# Designing a minibinder against a barstar domain protein

The target is a barstar (barnase inhibitor) domain-containing protein from unclassified Betaproteobacteria, and the sequence here may be just one domain of it.

Target sequence: MDTLGAMLSDPGRAGVYHLTREPWEVAAAAGAADLACFRIDIGRAHDKADFLDHIAKAMGFPQWFAGNRDALADCLKDLSWLPGKGWVVVLEKSKHFGAGHRAEFEQAMDLMAEIADFWRAQNRPFWTLVGGPEGWSPGFAPMPAEAGNA

Starting minibinder, 64 residues: QARLRSAAARDRIFRENLPLLRRTLGRKNPSPEDKDRVYRELKRSYPGFTIADFDSFLERFEAQ

This is the structural model for those sequences.
């Protein structure tokens, strides 16, 4: 398991972060570590409902998914249809929705942080990595330093 | 919290709730909202009931 994969496998470090590695590198490391990885391009999400729909489709939520915040939380606290040691959500092109619908995006990221706490209590990592154009800051800490030096 | 860990337990729960499934989902083209409502009732009644369990119940119910 490489250094990035070791970091992603650690429930204690999981949370909501600014994506500081290439999405393909994250996906490759997650796959090698038996973590389910979802690259979700939200560059054309124009409102909250569309944003939720992008997540639901990418993560394979049941077709009967009700499409609201409570339903999202319930699905993210279950994930029984997604076997693996944990989950990594990479939100790509987040500036359009993240800046244009800032309050709604922040509320969604607060939920993702809550989901990370939920799974951490069960020793499973849940990561949300927020990506966008070069130079844009989503207002989250960069991904933790990779494991290697004590 | 009881968990649905065995095929026998899942089968028993399915059979016990067939009337609920028929009453709510037995009509032509049940809505996603109807399915969500049944899922929530089962989750409340049986600690440890998962979305995967419910998808399996739906598959089994619809195959009849």
């Amino acid at each position: 398991m490489d250094t990035l994969g070791a970091m992603l496998s650690d429930p204690g470090r999981a949370g909501v972060y600014h994506l500081t590695r290439e999405p393909w590198e994250v996906a490759a490391a997650a796959g090698a570590a038996d973590l389910a990885c979802f690259r979700i391009d939200i560059g054309r999400a124009h409102d909250k409902a569309d944003f939720l729909d992008h997540i639901a489709k990418a993560m394979g939520f049941p077709q009967w998914f009700a499409g609201n915040r409570d339903a999202l939380a319930d699905c993210l606290k279950d994930l029984s249809w997604l076997p693996g040691k944990g989950w990594v959500v990479v939100l790509e092109k987040s500036k359009h929705f993240g800046a244009g619908h800032r309050a709604e995006f922040e509320q969604a990221m607060d939920l993702m942080a809550e989901i990370a706490d939920f799974w951490r209590a069960q020793n499973r990592p849940f990561w949300t990595l927020v990506g966008g154009p070069e130079g844009w800051s989503p207002g989250f800490a960069p991904m933790p330093a990779e494991a290697g030096n004590a | 919290q009881a968990r649905l860990r065995s095929a026998a337990a899942r089968d028993r729960i399915f059979r016990e709730n067939l009337p609920l499934l028929r009453r709510t989902l037995g009509r032509k083209n049940p809505s996603p909202e109807d399915k969500d409502r049944v899922y929530r009732e089962l989750k409340r009644s049986y600690p440890g009931f998962t979305i995967a369990d419910f998808d399996s119940f739906l598959e089994r119910f619809e195959a009849q």

The site on the target combines helical residues (D70, A71, D74, C75 and D78) with loop residues (P62, W64, A66, S80 and W81), so it offers both hydrophobic surface and negative charge. Keep in mind that every structure and every effect on binding below is a computed prediction, with nothing measured in a lab.

At the start, binder residues P32, K35, D36 and Y39 in helix 2 and F54 in helix 3 gather around target W64, while binder D55 hydrogen-bonds to it. Binder I51 nestles among target P62, W64, C75, D78 and W81. Binder T50 and A52 meet target S80, and binder R40 forms a salt bridge with target D74.

Each candidate is made from, and compared with, the best design so far, which I call the reference. All changes are to the binder.

## Candidate 1: I51W

Now, when it comes to I51W, predicted binding gets far worse. In the reference, this helix 3 isoleucine fits against target P62, W64, C75, D78 and W81, and its backbone hydrogen-bonds to D78. With tryptophan, the binder cannot be placed reliably, so there are no new contacts to interpret. My inference is that the indole is too bulky for the pocket. I51 stays.

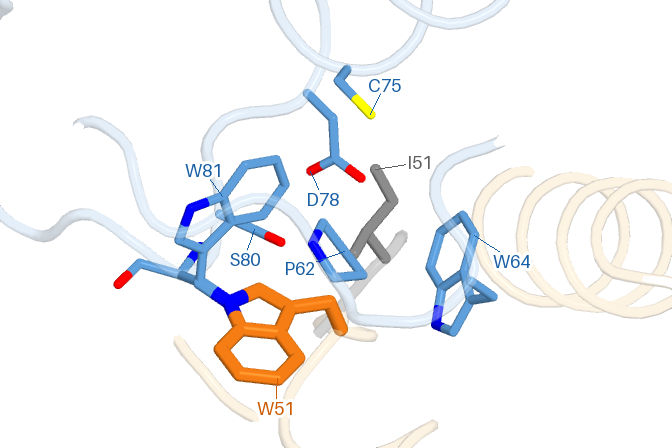
I51W beside target P62, W64, C75, D78 and W81, with the old side chain gray, the new one orange and target residues blue. Each close-up shows one of several predicted models, with close polar atoms joined by dashes; only those that persist from model to model count as bonds in the text.

## Candidate 2: I51K

I51K likely disfavors complex formation, and by a large predicted margin. Again no trustworthy arrangement emerges. Lysine is slim and flexible, so bulk is a poor explanation here. More probably, it costs too much to bury a charge in a mostly hydrophobic pocket, even with target D78 nearby. The starting design remains the reference.

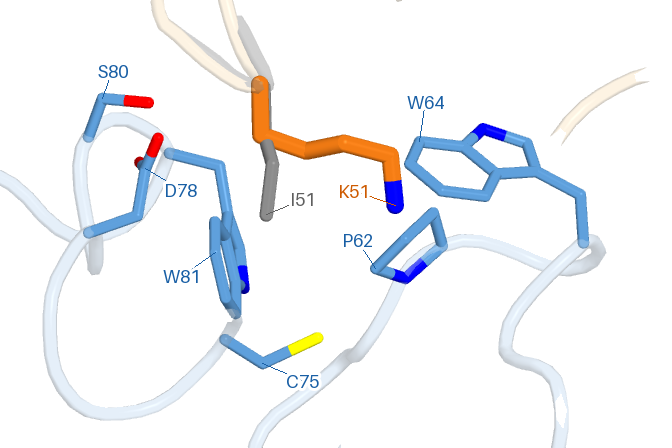
I51K overlaid on the earlier pose, among target P62, W64, C75, D78 and W81.

## Candidate 3: D36F

D36F yields a binder predicted to grip the target more firmly than the reference does. The aspartate in helix 2 touches only target W64, whereas phenylalanine keeps that contact and extends to target A71 and D74. The ring plausibly helps by covering more surface, and removing a negative charge near an acidic helix may help too. D36F is carried forward.

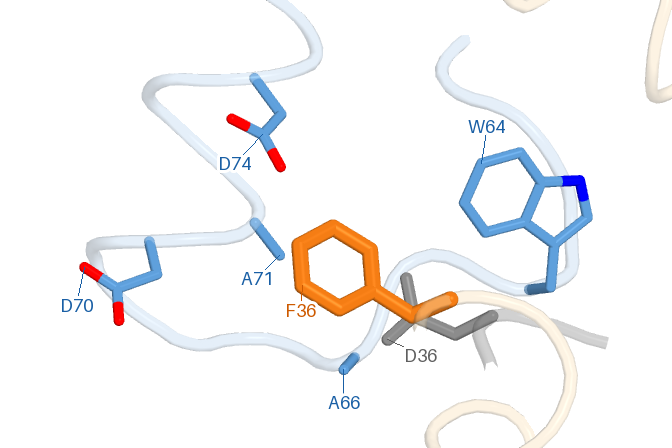
D36F with target W64, D70, A71 and D74.

## Candidate 4: P32N/E33K/I51F

P32N/E33K/I51F seems to diminish predicted affinity sharply. In helix 2 of the reference, P32 rests against target W64 and A66, and binder E33 also touches A66. The variant has no dependable docking position. I suspect I51F, given the earlier replacements in that pocket, but its effect cannot be separated from the other two. None is kept.

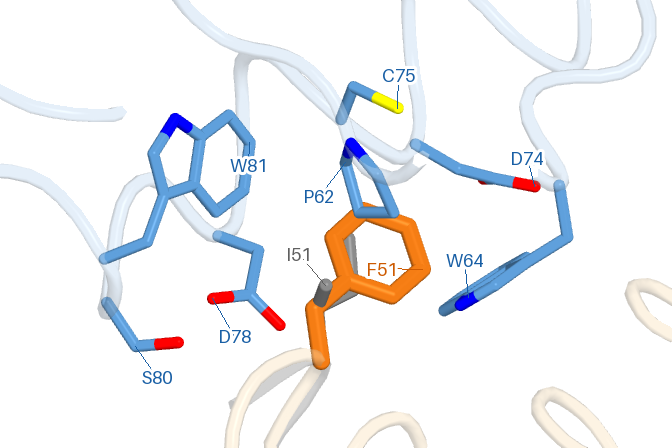
I51F among target P62, W64, C75, D78 and W81.

## Candidate 5: F36Y

What F36Y produces is tighter predicted binding. Tyrosine preserves the ring's contacts with target W64, A71 and D74 and adds a hydrogen bond to D74. Elsewhere, binder L58 loses its packing against target W64. The likely lesson is that a hydroxyl pays off when the ring already lies beside a carboxylate that can accept its hydrogen bond. Y36 joins the reference.

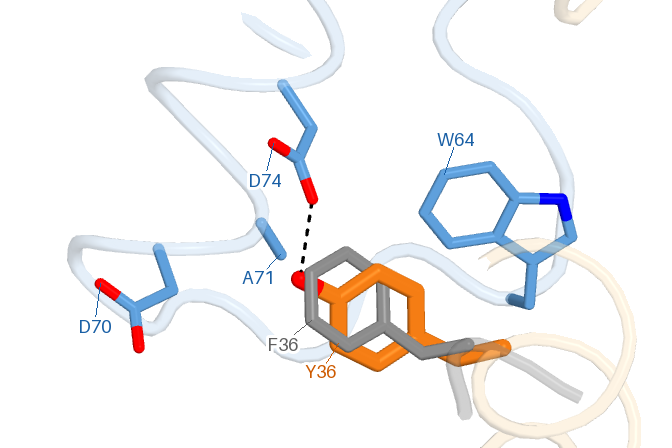
F36Y next to target W64, D70, A71 and D74.

## Candidate 6: P32W/Y36I/Y39D

With P32W/Y36I/Y39D, modelled binding gets much worse, and the binder's placement becomes uncertain. All three original helix 2 residues lie against target W64, and binder Y36 also hydrogen-bonds to target D74. Losing both tyrosines, adding bulk at position 32 and bringing an acid toward an acidic site could each hurt. The reference is unchanged.

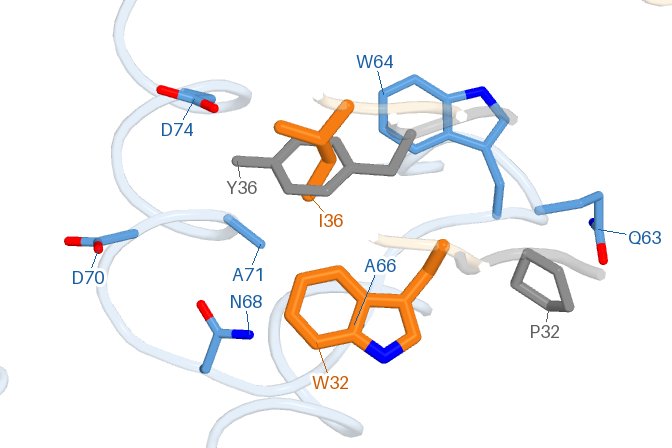
Y36I and P32W near target W64, A66, A71 and D74.

## Candidate 7: K35Y

K35Y is predicted to leave complex formation essentially unaffected. Lysine and tyrosine both lean on target W64 from helix 2, while binder P32 trades its contact with W64 for one with target A66. Apparently a ring offers little here beyond what the lysine's hydrocarbon stem supplies. The reference keeps K35.

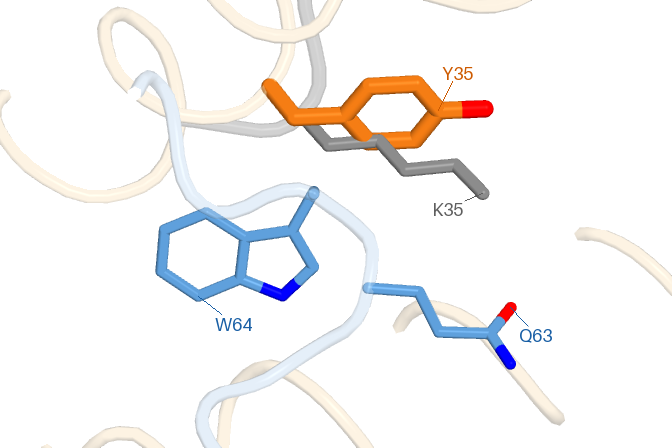
K35Y beside target Q63 and W64.

## Candidate 8: Y36R

Y36R yields a binder expected to hold the target less firmly. Arginine still touches target W64 and A71, and it forms a salt bridge with D74. Binder P32 also gains contact with target A66, and binder E33 a hydrogen bond to target N68. That sounds attractive, but a flat ring with a hydroxyl probably suits this surface better than a flexible, charged chain. Y36 stays.

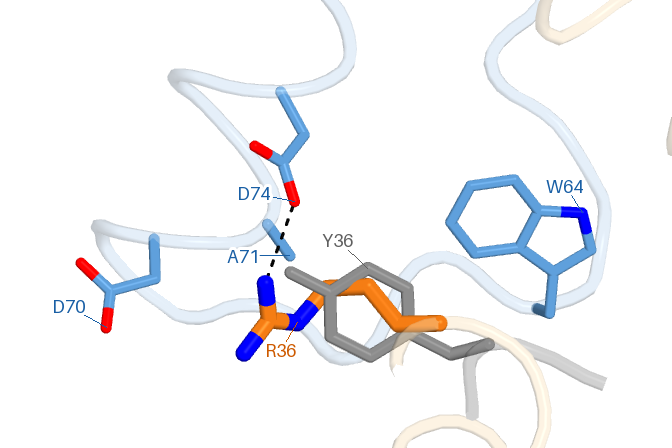
Y36R with target W64, D70, A71 and D74.

## Candidate 9: R3Q/K35I/A52P

R3Q/K35I/A52P appears to cut computed affinity severely, leaving no reliable picture of the complex. In the reference, R3 in helix 1 has no lasting target contact, K35 touches target W64, and A52 in helix 3 makes a backbone hydrogen bond to target S80. Proline lacks a backbone NH, which makes A52P the natural suspect, though it is not tested alone. All three changes are dropped.

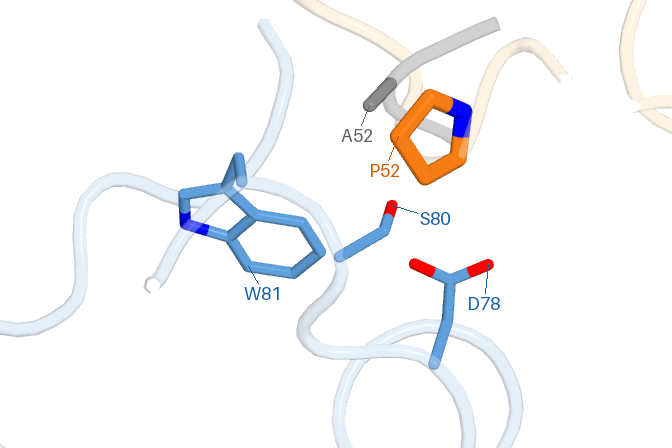
A52P overlaid on the earlier pose, near target D78, S80 and W81.

## Candidate 10: E62M

What E62M produces is practically unaltered binding in the prediction. Neither glutamate nor methionine at this helix 3 position engages the target consistently, which presumably explains why the lost charge matters so little. The change is not kept.

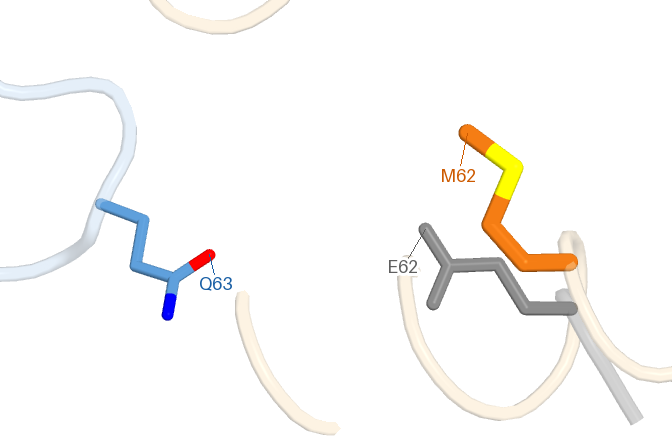
Binder change E62M with target Q63.

## Candidate 11: D55Y

When it comes to D55Y, predicted binding gets far worse. Binder D55 in helix 3 only grazes target P62 and W64 in the current reference. Tyrosine settles against P62 but no longer reaches W64. A large ring may fit badly beside this target loop, although such modest contact differences do not explain the size of the drop. The reference keeps D55.

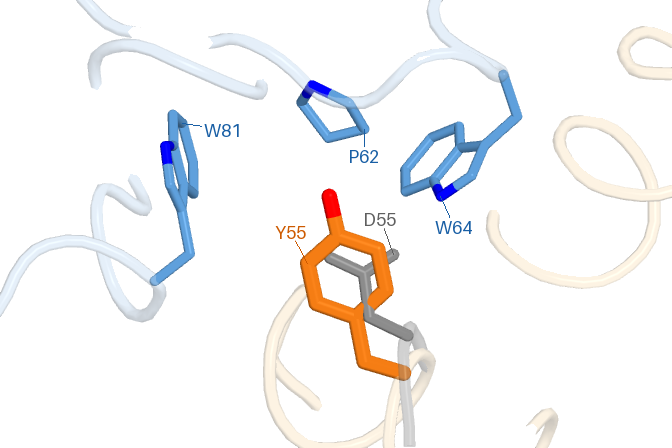
D55Y beside target P62, W64 and W81.

## Candidate 12: K35M

K35M likely leaves complex formation unaffected, going by the prediction. Methionine lies against target W64 just as lysine and tyrosine do. With three such different side chains performing alike, the positive charge at binder position 35 looks dispensable. The reference stays as it is.

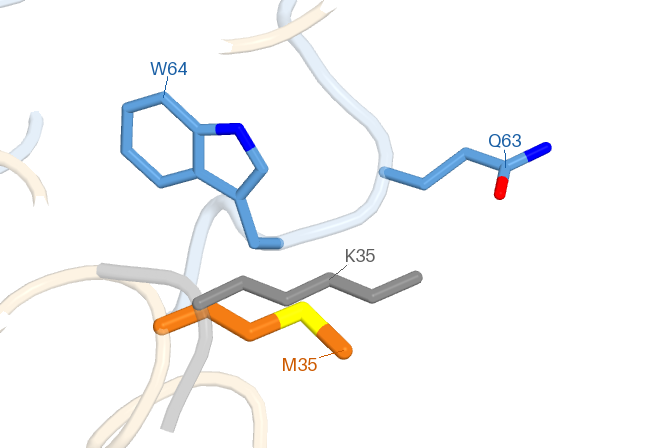
K35M next to target Q63 and W64.

## Candidate 13: F49A

F49A yields a binder modelled to grip about as firmly as the reference. This loop residue only brushes target D78, as either phenylalanine or alanine, so the ring seems to contribute little to the interface. Whether it matters for the binder's own stability is a separate question. F49 is retained.

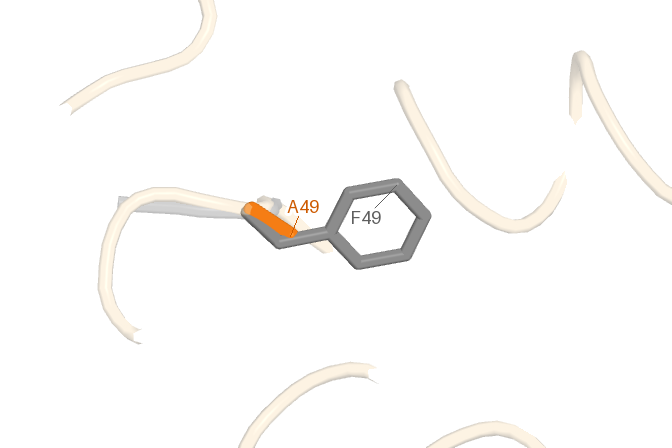
F49A, with no target residue close enough to be drawn.

## Candidate 14: Y36R/Y39E/F54M

Y36R/Y39E/F54M seems to diminish predicted affinity greatly, and no convincing bound arrangement remains. All three changes remove aromatic rings that sit against target W64. Y36R is already unfavorable alone, and the larger loss here suggests further damage from Y39E, F54M or both. The glutamate might also be repelled by the target's aspartates. Nothing carries forward.

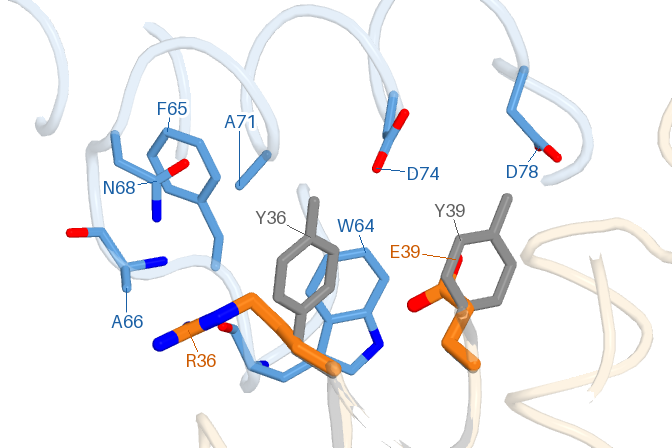
Y36R and Y39E overlaid on the earlier pose, with target W64, A71, D74 and D78.

## Candidate 15: R3L

What R3L gives is much the same computed binding. This helix 1 position makes no persistent contact with the target before or after, so the leucine apparently has nothing there to pack against. R3 stays.

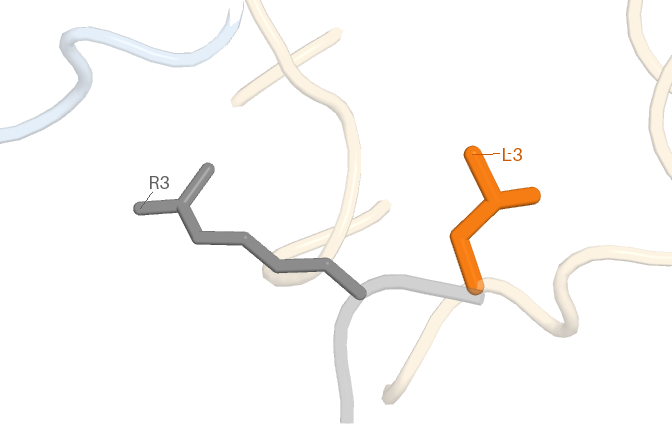
R3L, with the old binder overlaid on the new pose and no target residue near enough to draw.

## Candidate 16: R40N

Now, with R40N, predicted binding gets worse. Arginine reaches from helix 2 to form a salt bridge with target D74, whereas the shorter, neutral asparagine hardly meets it. Length and positive charge seem useful here. Compare binder position 36, where arginine pairs with the same aspartate but displaces a useful ring. R40 is kept.

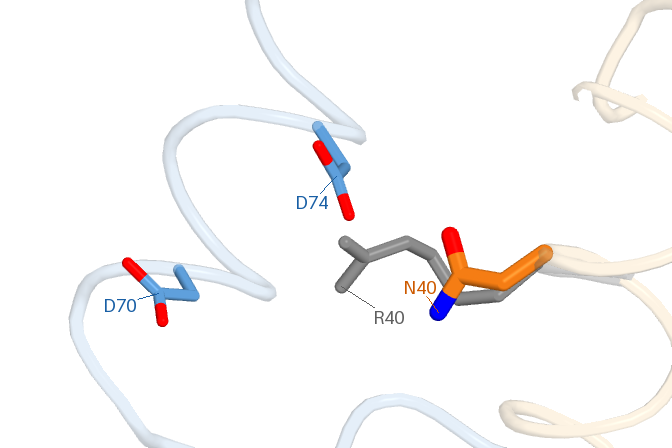
R40N near target D70 and D74.

## Candidate 17: R3A/Y36F/A52S

R3A/Y36F/A52S is predicted to disfavor complex formation. Binder position 3 remains out of steady contact, and F36 keeps the ring packing but loses the hydrogen bond to target D74. Binder S52 retains the alanine's contacts and adds hydrogen bonds to target S80 and to the backbone of S80 and W81. Since Y36F reverses the gain of candidate 5, the missing hydroxyl is the likeliest cause, and whatever the serine offers does not make up the difference. The reference holds.

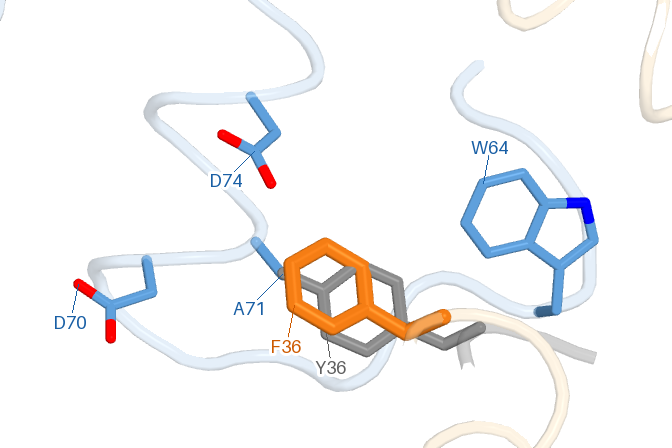
Y36F with target W64, D70, A71 and D74.

## Candidate 18: K35Y/D55E/L58I

K35Y/D55E/L58I yields a binder predicted to grip the target more firmly than the reference. Binder Y35 lies against target W64, as the lysine does. In helix 3, E55 hydrogen-bonds to W64 where D55 only skims it, and I58 makes a glancing contact with W64 that L58 lacks.

Glutamate's extra methylene may provide the reach to recover the hydrogen bond seen in the starting design. K35Y alone is neutral, which points toward the helix 3 changes, but neither is isolated and the three could act together. All are carried forward.

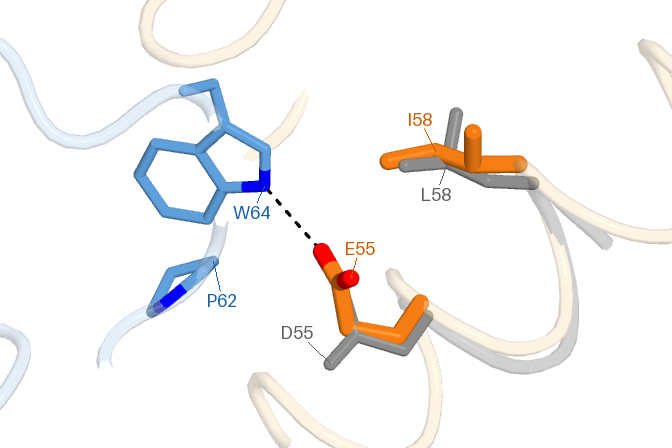
D55E and L58I beside target P62 and W64.

## The resulting design

The best design overall is candidate 18, which differs from the start by K35Y/D36Y/D55E/L58I. It is predicted to bind far better than the starting design, and its interface is modelled with confidence.

Final sequence: QARLRSAAARDRIFRENLPLLRRTLGRKNPSPEDYYRVYRELKRSYPGFTIADFESFIERFEAQ

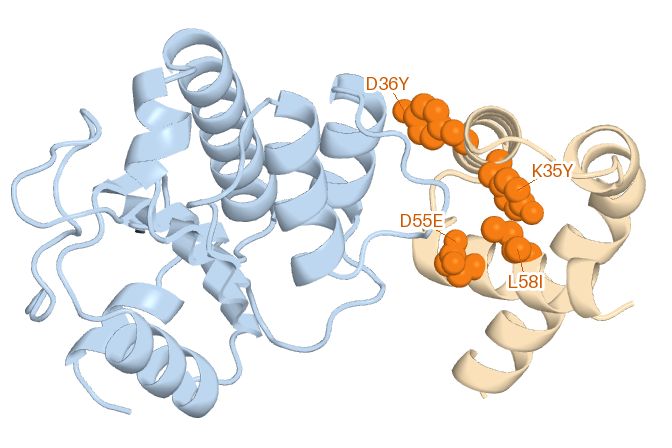
The whole final complex, with the target pale blue, the binder pale orange and the side chains that differ from the start as orange spheres.

## What this target wants from a binder

The predictions favor surrounding target W64 with rings and other nonpolar surface, supplied here by binder P32, Y35, Y36, Y39, I51 and F54. Isoleucine is the preferred residue among those tried at position 51, where it occupies the pocket between the target's loops and helix. Next to it, binder T50 and A52 rest on target S80, and the backbones of I51 and A52 hydrogen-bond to target D78 and S80, respectively.

At binder position 36, the predictions favor tyrosine, which combines ring packing with hydrogen bonds to target D74 and, in the final model, the backbone of target D70 and A71. Arginine is preferred to asparagine at position 40, although its salt bridge is not among the final design's contacts. Position 55 appears to suit a carboxylate that can reach target W64. Position 35 accepts lysine, methionine or tyrosine, and the single changes at 3, 49 and 62 make little difference.

The predictions argue against a bulky or charged residue at binder position 51, tyrosine at 55, and aspartate or arginine at 36. Acids at 39 and proline at 52 also look risky, though that evidence comes only from combined changes.